Q: How does a helical minibinder grip a surface crowded with glutamates, where much of the site is loop and nonpolar side chains are scattered? The target is a cupin type-2 domain-containing protein from Dikarya.

Target sequence: MSFPHQPNTEPPKDMAVFKNLAGVASLSDKFRRVLWTGRNSQLVVMTIPVGGEIGEEIHTVDQHLLFLSGSAEAIVNGKTDRVGPGDIVIVPAGAQHNFINKGETPLILSTVYAPAEHKETTVHESLEEGERLEEEGKDEPPSWAQDLHKKA

Starting binder: MSAEALYRRYERRLPGDGENVIVMRRALERIAERRARGGGEAARALERRMRRTVRRYARLAERVLRQ

Predicted structure:
């Protein structure tokens, strides 16, 4: 059975609903899957395997990470906090960050980038695949979501 | 082209407030900070990841300039 949500490839005009977002994130079961991309933000779900991490990154965009299952060590500009279900971490643009799965189950989260960070159809099977696709230039946001980067 | 050369190329072409250039600089600074604490596989892994970050945001900067 395929994943039941198809990501939009054009600027959206209508309401999008993801009932039981934690269930949607669990069903994705991918390191990264873009659910929805608008002109000003992007919704993504992630699953990080036991012993895994999101990977140290710095972005030009703000990122909100809402944790849905499992536990993580959040590291933002060298400051750390332990987070779990129901917690949200907000990473401002320019801050270096990583999130490490410190639990014994998959770490599952939803995240919003503002504006979009990833290509609107992105699915990464693993951190390593994501890094390869990013290096190949195959994970860049659509032009209609990028324009906000230029204003800073 | 090296990450350092990419950063210098786009720094000259964009105002110092450009978000892509700022992130490229931050990534290079992170490499330097980690090198100051010694080497090892963790340091090399971080350096590879930060150099990818520089290359990514150089490509995005170029898209902006060409539009």
């Amino acid at each position: 059975m395929s994943f039941p949500h198809q990501p939009n490839t054009e600027p959206p005009k209508d309401m999008a609903v993801f009932k039981n977002l934690a269930g949607v994130a669990s069903l994705s079961d991918k390191f990264r899957r873009v659910l929805w991309t608008g002109r000003n933000s992007q919704l993504v779900v992630m699953t990080i395997p036991v012993g895994g991490e999101i990977g140290e990154e710095i972005h030009t965009v703000d990122q909100h990470l809402l944790f849905l299952s499992g536990s993580a060590e959040a590291i933002v500009n060298g400051k750390t906090d332990r987070v779990g279900p129901g917690d949200i971490v907000i990473v401002p643009a320019g801050a270096q960050h990583n999130f490490i799965n410190k639990g014994e189950t998959p770490l599952i989260l939803s995240t919003v980038y503002a504006p979009a960070e990833h290509k609107e159809t992105t699915v990464h099977e693993s951190l390593e695949e994501g890094e390869r696709l990013e290096e190949e230039g195959k994970d860049e946001p659509p032009s209609w979501a990028q324009d906000l980067h230029k204003k800073a | 082209m090296s990450a350092e050369a990419l950063y210098r190329r786009y720094e000259r072409r964009l105002p110092g407030d450009g978000e892509n250039v700022i992130v490229m600089r931050r990534a290079l600074e992170r490499i330097a900070e980690r090198r100051a604490r010694g080497g090892g596989e963790a340091a090399r892994a971080l350096e590879r990841r930060m150099r990818r970050t520089v290359r990514r945001y150089a490509r995005l900067a170029e898209r902006v300039l060409r539009q």

A: It has to make up for the water it displaces, through paired charges, hydrogen bonds and close packing. All structures and outcomes here are computed, not measured.

Q: What does R26K+M50K do? Binder R26 and M50 both rest on target I58; R26 also hydrogen-bonds to the target's G94 backbone, and M50 touches its E56.

A: The mutant ranks far lower than the start, with no reliable pose. Burying a charge or shortening the arginine could be responsible, but the two cannot be separated.

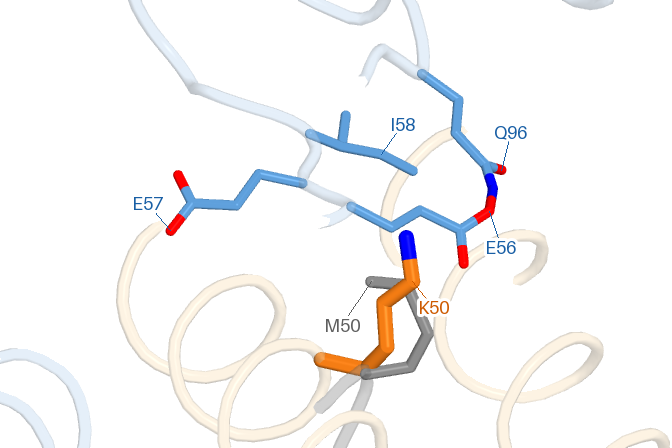
M50K near target E56, E57, I58 and Q96, with the old side chain gray, the new one orange and target residues blue. Dashes in these pictures mark polar contacts in a single prediction; some don't hold up in repeat predictions, and the text doesn't count them.

Q: And E19G+R30H? Binder E19 lies against target T60, while R30 pairs with target E56 and hydrogen-bonds to Q96.

A: Predicted affinity falls sharply, and the binder's placement becomes uncertain. Glycine may loosen the second helix, and histidine may lack arginine's reach.

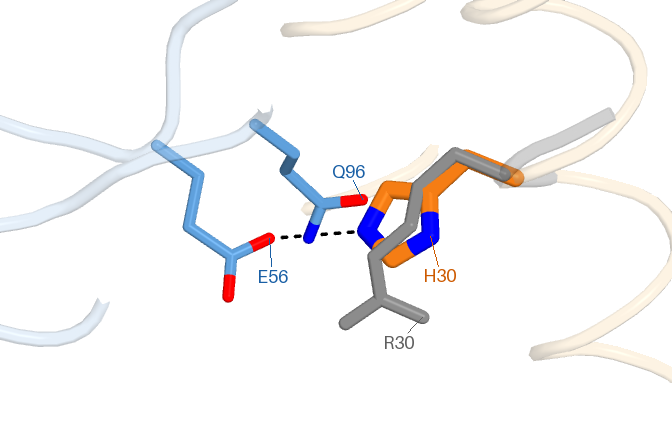
R30H beside target E56 and Q96.

Q: E19P+A27E changes that T60 contact again, along with a binder alanine that grazes target I58. What happens?

A: It ranks far worse, so the start remains the best design so far. No dependable pose emerges; proline might distort the helix, or the acidic site might repel the added glutamate.

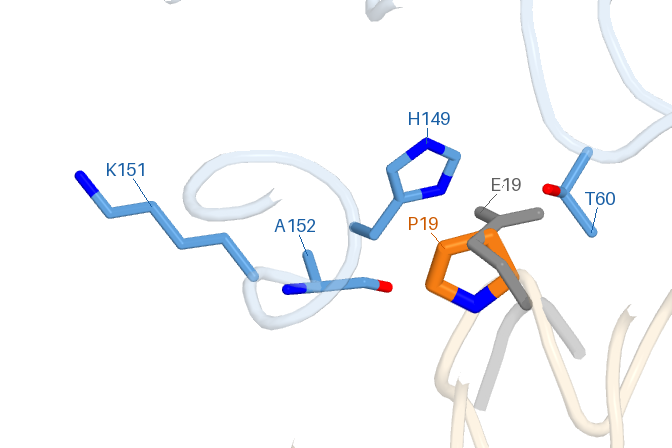
E19P with target T60, H149, K151 and A152.

Q: What about G18L+E19M? Binder G18, in the loop just before E19 and its T60 contact, only brushes target A152.

A: This is a better predicted binder, and both replacements carry forward. L18 packs against target H149. M19 touches target T60, A93, K150, K151 and A152, and its backbone bonds to that of K150, while binder D17 makes a similar bond with A152. Together the replacements seem to secure the target's C-terminal tail.

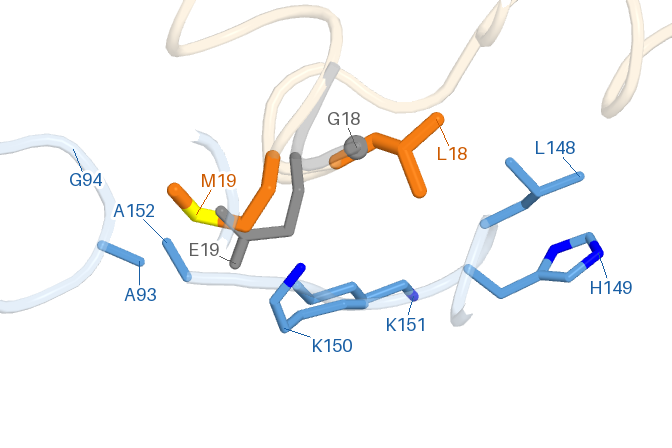
G18L+E19M with target A93, G94 and L148 through A152.

Q: How does M19I fare in that spot between target T60, A93 and the tail?

A: It ranks lower than the best design so far. Isoleucine keeps the backbone bond but loses target A93 and K151, suggesting that methionine's longer, flexible chain spans the gap better.

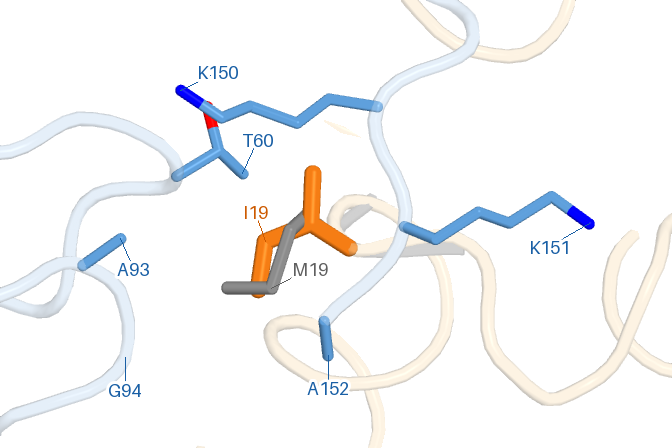
M19I among target T60, A93, K150, K151 and A152.

Q: And T53I+L60R? Binder T53 skims target E57 and I58, and L60 skims target E140, Q146 and L148.

A: Predicted affinity rises, and both are kept. I53 settles against target E57, and R60 forms salt bridges with target E117 and E140. Binder R56 also gains a bridge to E57, though R30 loses its bridge to target E56. Packing and charge matching may both contribute.

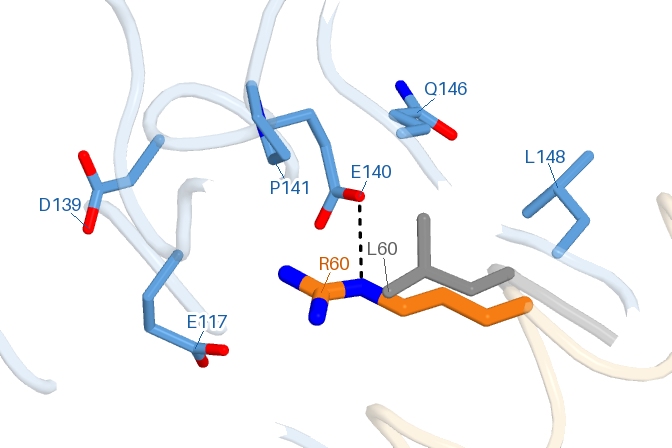
L60R near target E117, E140, Q146 and L148.

Q: What does R59K do? Binder R59 bridges target E134 and E140 and bonds to the E134 backbone.

A: The mutant is predicted to bind worse. Lysine makes only a hydrogen bond to the target's E135 backbone. Charge alone seems insufficient, perhaps because arginine's broad tip can engage several partners.

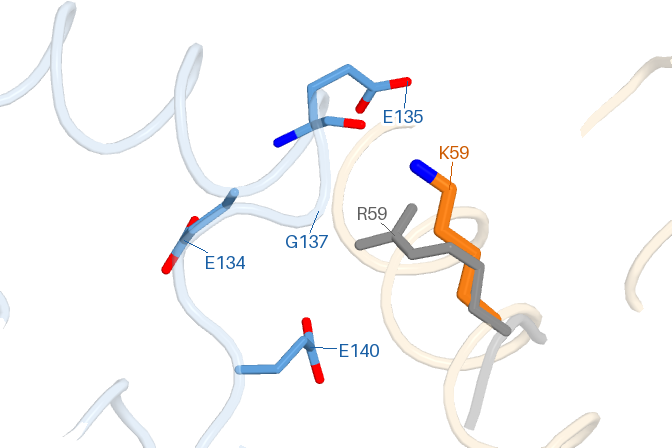
R59K with target E134, E135 and E140.

Q: And R26L, where the binder's arginine now touches target G94 and bonds to its backbone?

A: The ranking is essentially unchanged, and R26 stays. Leucine still lies against G94, so the hydrogen bond appears dispensable.

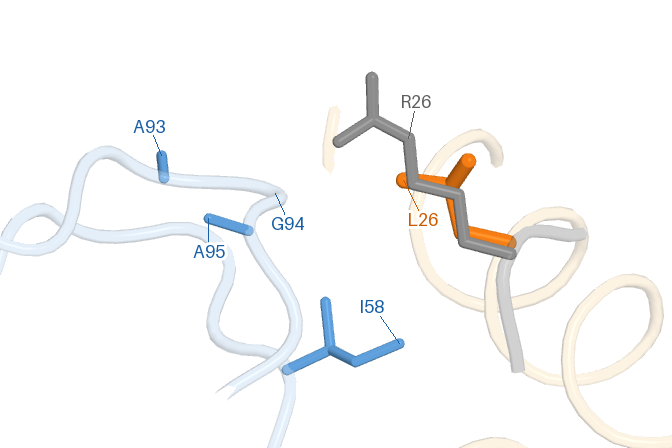
R26L beside target I58, A93, G94 and A95.

Q: What about V23L+R52K? Binder V23 sits on target I58 and T60, and R52 both packs and pairs with target E131.

A: It is a far poorer predicted binder. L23 adds target H59 and K52 keeps the salt bridge, but packing is lost between position 52 and E131, and between binder R26 and target G94. Leucine may crowd the site, though neither replacement is tested alone.

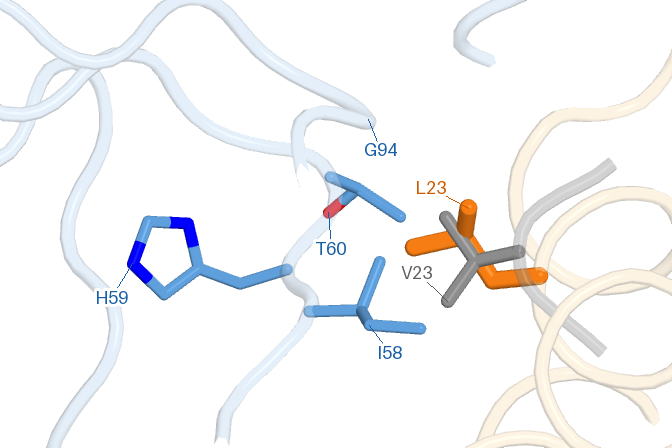
V23L with target I58, H59, T60 and G94.

Q: In M50W+Y57V, binder M50 starts against target E56, and Y57 lies on target T60 and bonds to its backbone. How does it rank?

A: Lower. Tryptophan adds target I58 and Q96, while valine touches T60 without the bond. Binder M19 loses its hold on target K150 and K151, so the pair may shift the binder at the tail's expense.

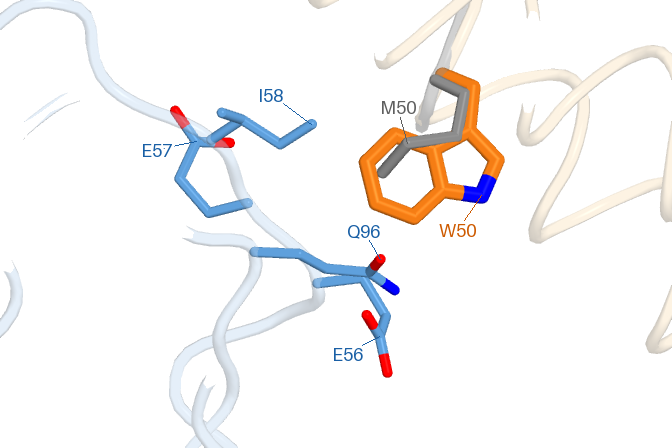
M50W near target E56, E57, I58 and Q96.

Q: And I53K+Y57S, replacing the binder's contacts with target E57 and T60?

A: Predicted affinity falls steeply. There is no trustworthy pose to explain why, although losing nonpolar surface at both positions is a possibility.

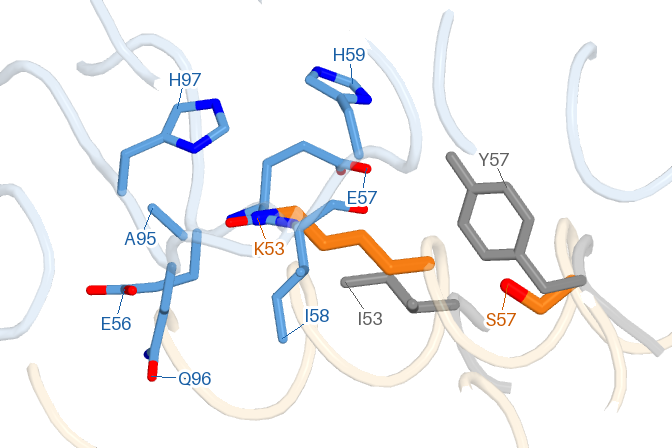
I53K+Y57S laid onto the earlier design's pose, near target E56, E57, I58 and H59.

Q: What does I53S alone do to that contact with target E57?

A: The mutant ranks worse. Serine loses the packing and merely grazes target I58, probably being too small and polar for this position.

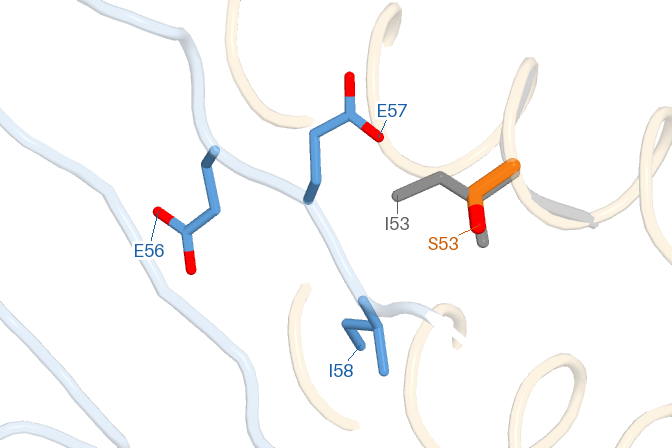
I53S with target E56, E57 and I58.

Q: How about G16A+V64R? Binder G16 has no steady partner, and V64 rests on target L148 and H149.

A: It is predicted to bind far worse. A16 still has no lasting contact, and R64 trades the packing for a salt bridge with target D147. Binder D17 and L18 lose their tail contacts too, which plausibly outweighs the new bridge. Either replacement could cause that.

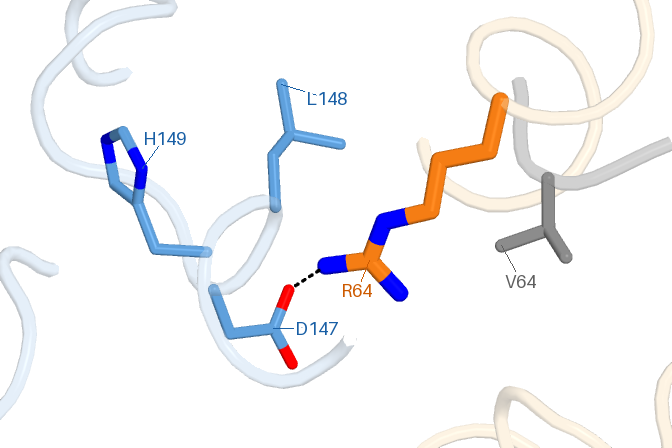
V64R beside target D147, L148 and H149.

Q: And Y57Q, at the binder tyrosine that packs and hydrogen-bonds with target T60?

A: It ranks higher and becomes the best design so far. Glutamine hardly touches T60, so its own contacts do not explain the gain. Binder R49 gains a bridge to target E56, and R52 gains one to target E134 as R59 loses its own. Removing the ring may let the helix settle better against the glutamates.

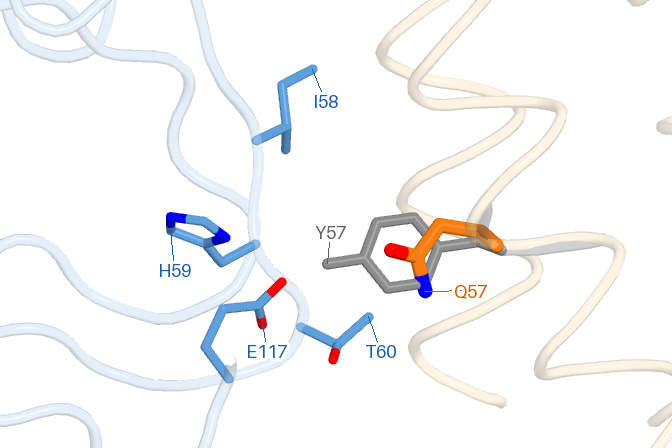
Y57Q with target I58, H59, T60 and E117.

Q: What does I53V do, trimming the side chain that rests on target E57?

A: Predicted affinity holds about level, and I53 stays. Valine only brushes target E57 and I58, but binder M50 now packs against both, perhaps compensating.

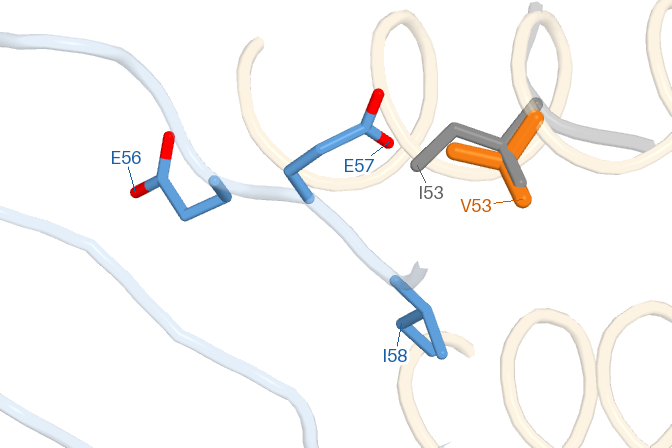
I53V near target E56, E57 and I58.

Q: And M50T+R56L? Binder M50 touches target E56, while R56 bridges target E57 and E134 and bonds to the I58 backbone.

A: This mutant ranks far lower. Both new side chains make only glancing contact. Losing the arginine's link between separate acidic stretches is a likely cost, though the shorter residue at 50 may share the blame.

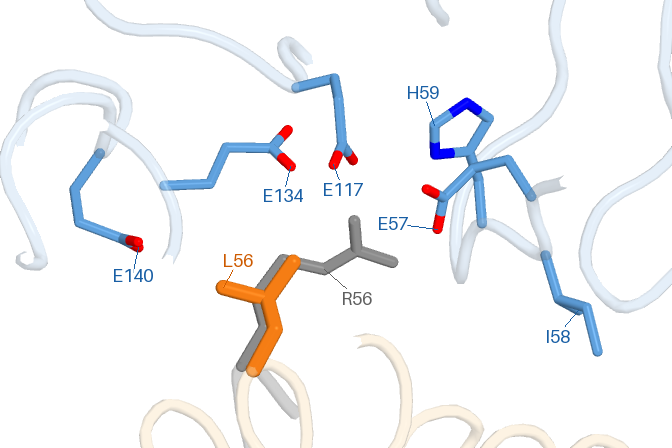
R56L among target E57, I58, E117, E134 and E140.

Q: What about I53F, again at the contact with target E57?

A: It is a much poorer predicted binder. Phenylalanine still touches E57, but binder R56 loses its bridge there, and R49 loses those to target E53 and E56. The bulky ring probably displaces these neighbors.

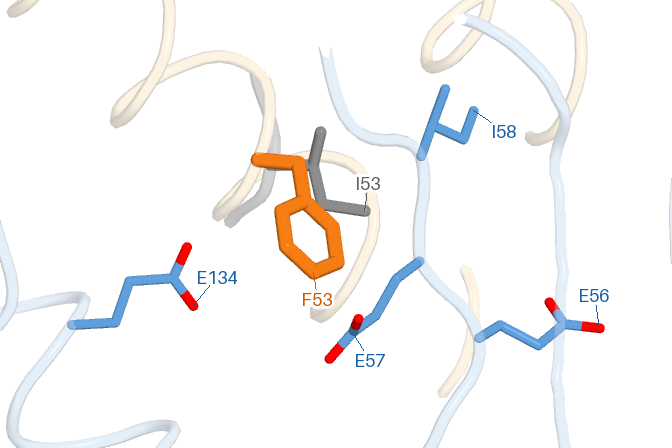
I53F with target E56, E57, I58 and E134.

Q: And P15D+M19E? Binder P15 lies against target K151, and M19 spans target T60, A93 and the tail.

A: Predicted affinity falls. D15 adds a salt bridge with K151 and E19 bonds to the target's A152 backbone, but E19 no longer packs against A93 or K151. The same loss with M19I suggests that this packing matters, although P15D could contribute.

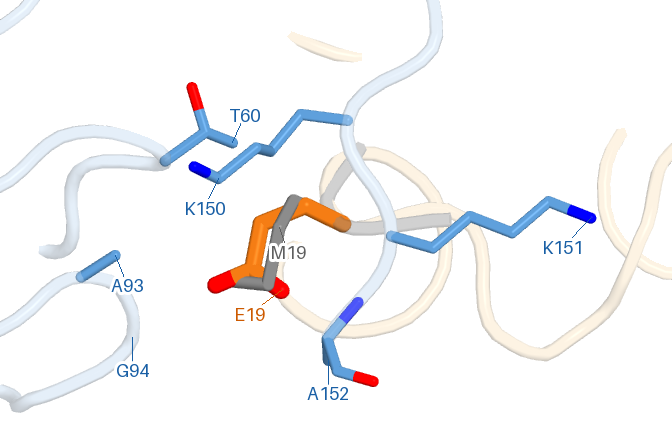
M19E among target T60, A93, K150, K151 and A152.

Q: Which design comes out best overall?

A: The one carrying G18L+E19M+T53I+Y57Q+L60R, which ranks far above the start and has a confidently predicted interface.

Final binder: MSAEALYRRYERRLPGDLMNVIVMRRALERIAERRARGGGEAARALERRMRRIVRRQARRAERVLRQ

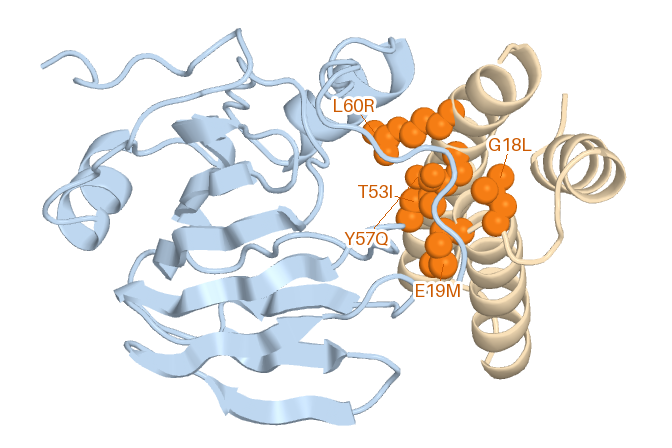
The final complex, with the target pale blue, the binder pale orange and side chains that differ from the start as orange spheres.

Q: So what does this target want from a binder?

A: The predictions favor arginines along the binder's third helix, at 49, 52, 55, 56, 59 and 60, facing the target's glutamates. They also favor holding the target's tail through nonpolar L18, M19 and V64, with backbone bonds from D17 and M19. Against target E56 through T60, the preferred binder keeps V23 and M50, with isoleucine or valine at 53 and glutamine rather than tyrosine at 57. Position 26 accepts arginine or leucine.

The predictions argue against serine or phenylalanine at 53, isoleucine at 19 and lysine at 59. Less certainly, because the evidence comes from paired replacements, they discourage putting charges at the packing positions 19, 50, 53 and 64, even where a new salt bridge forms.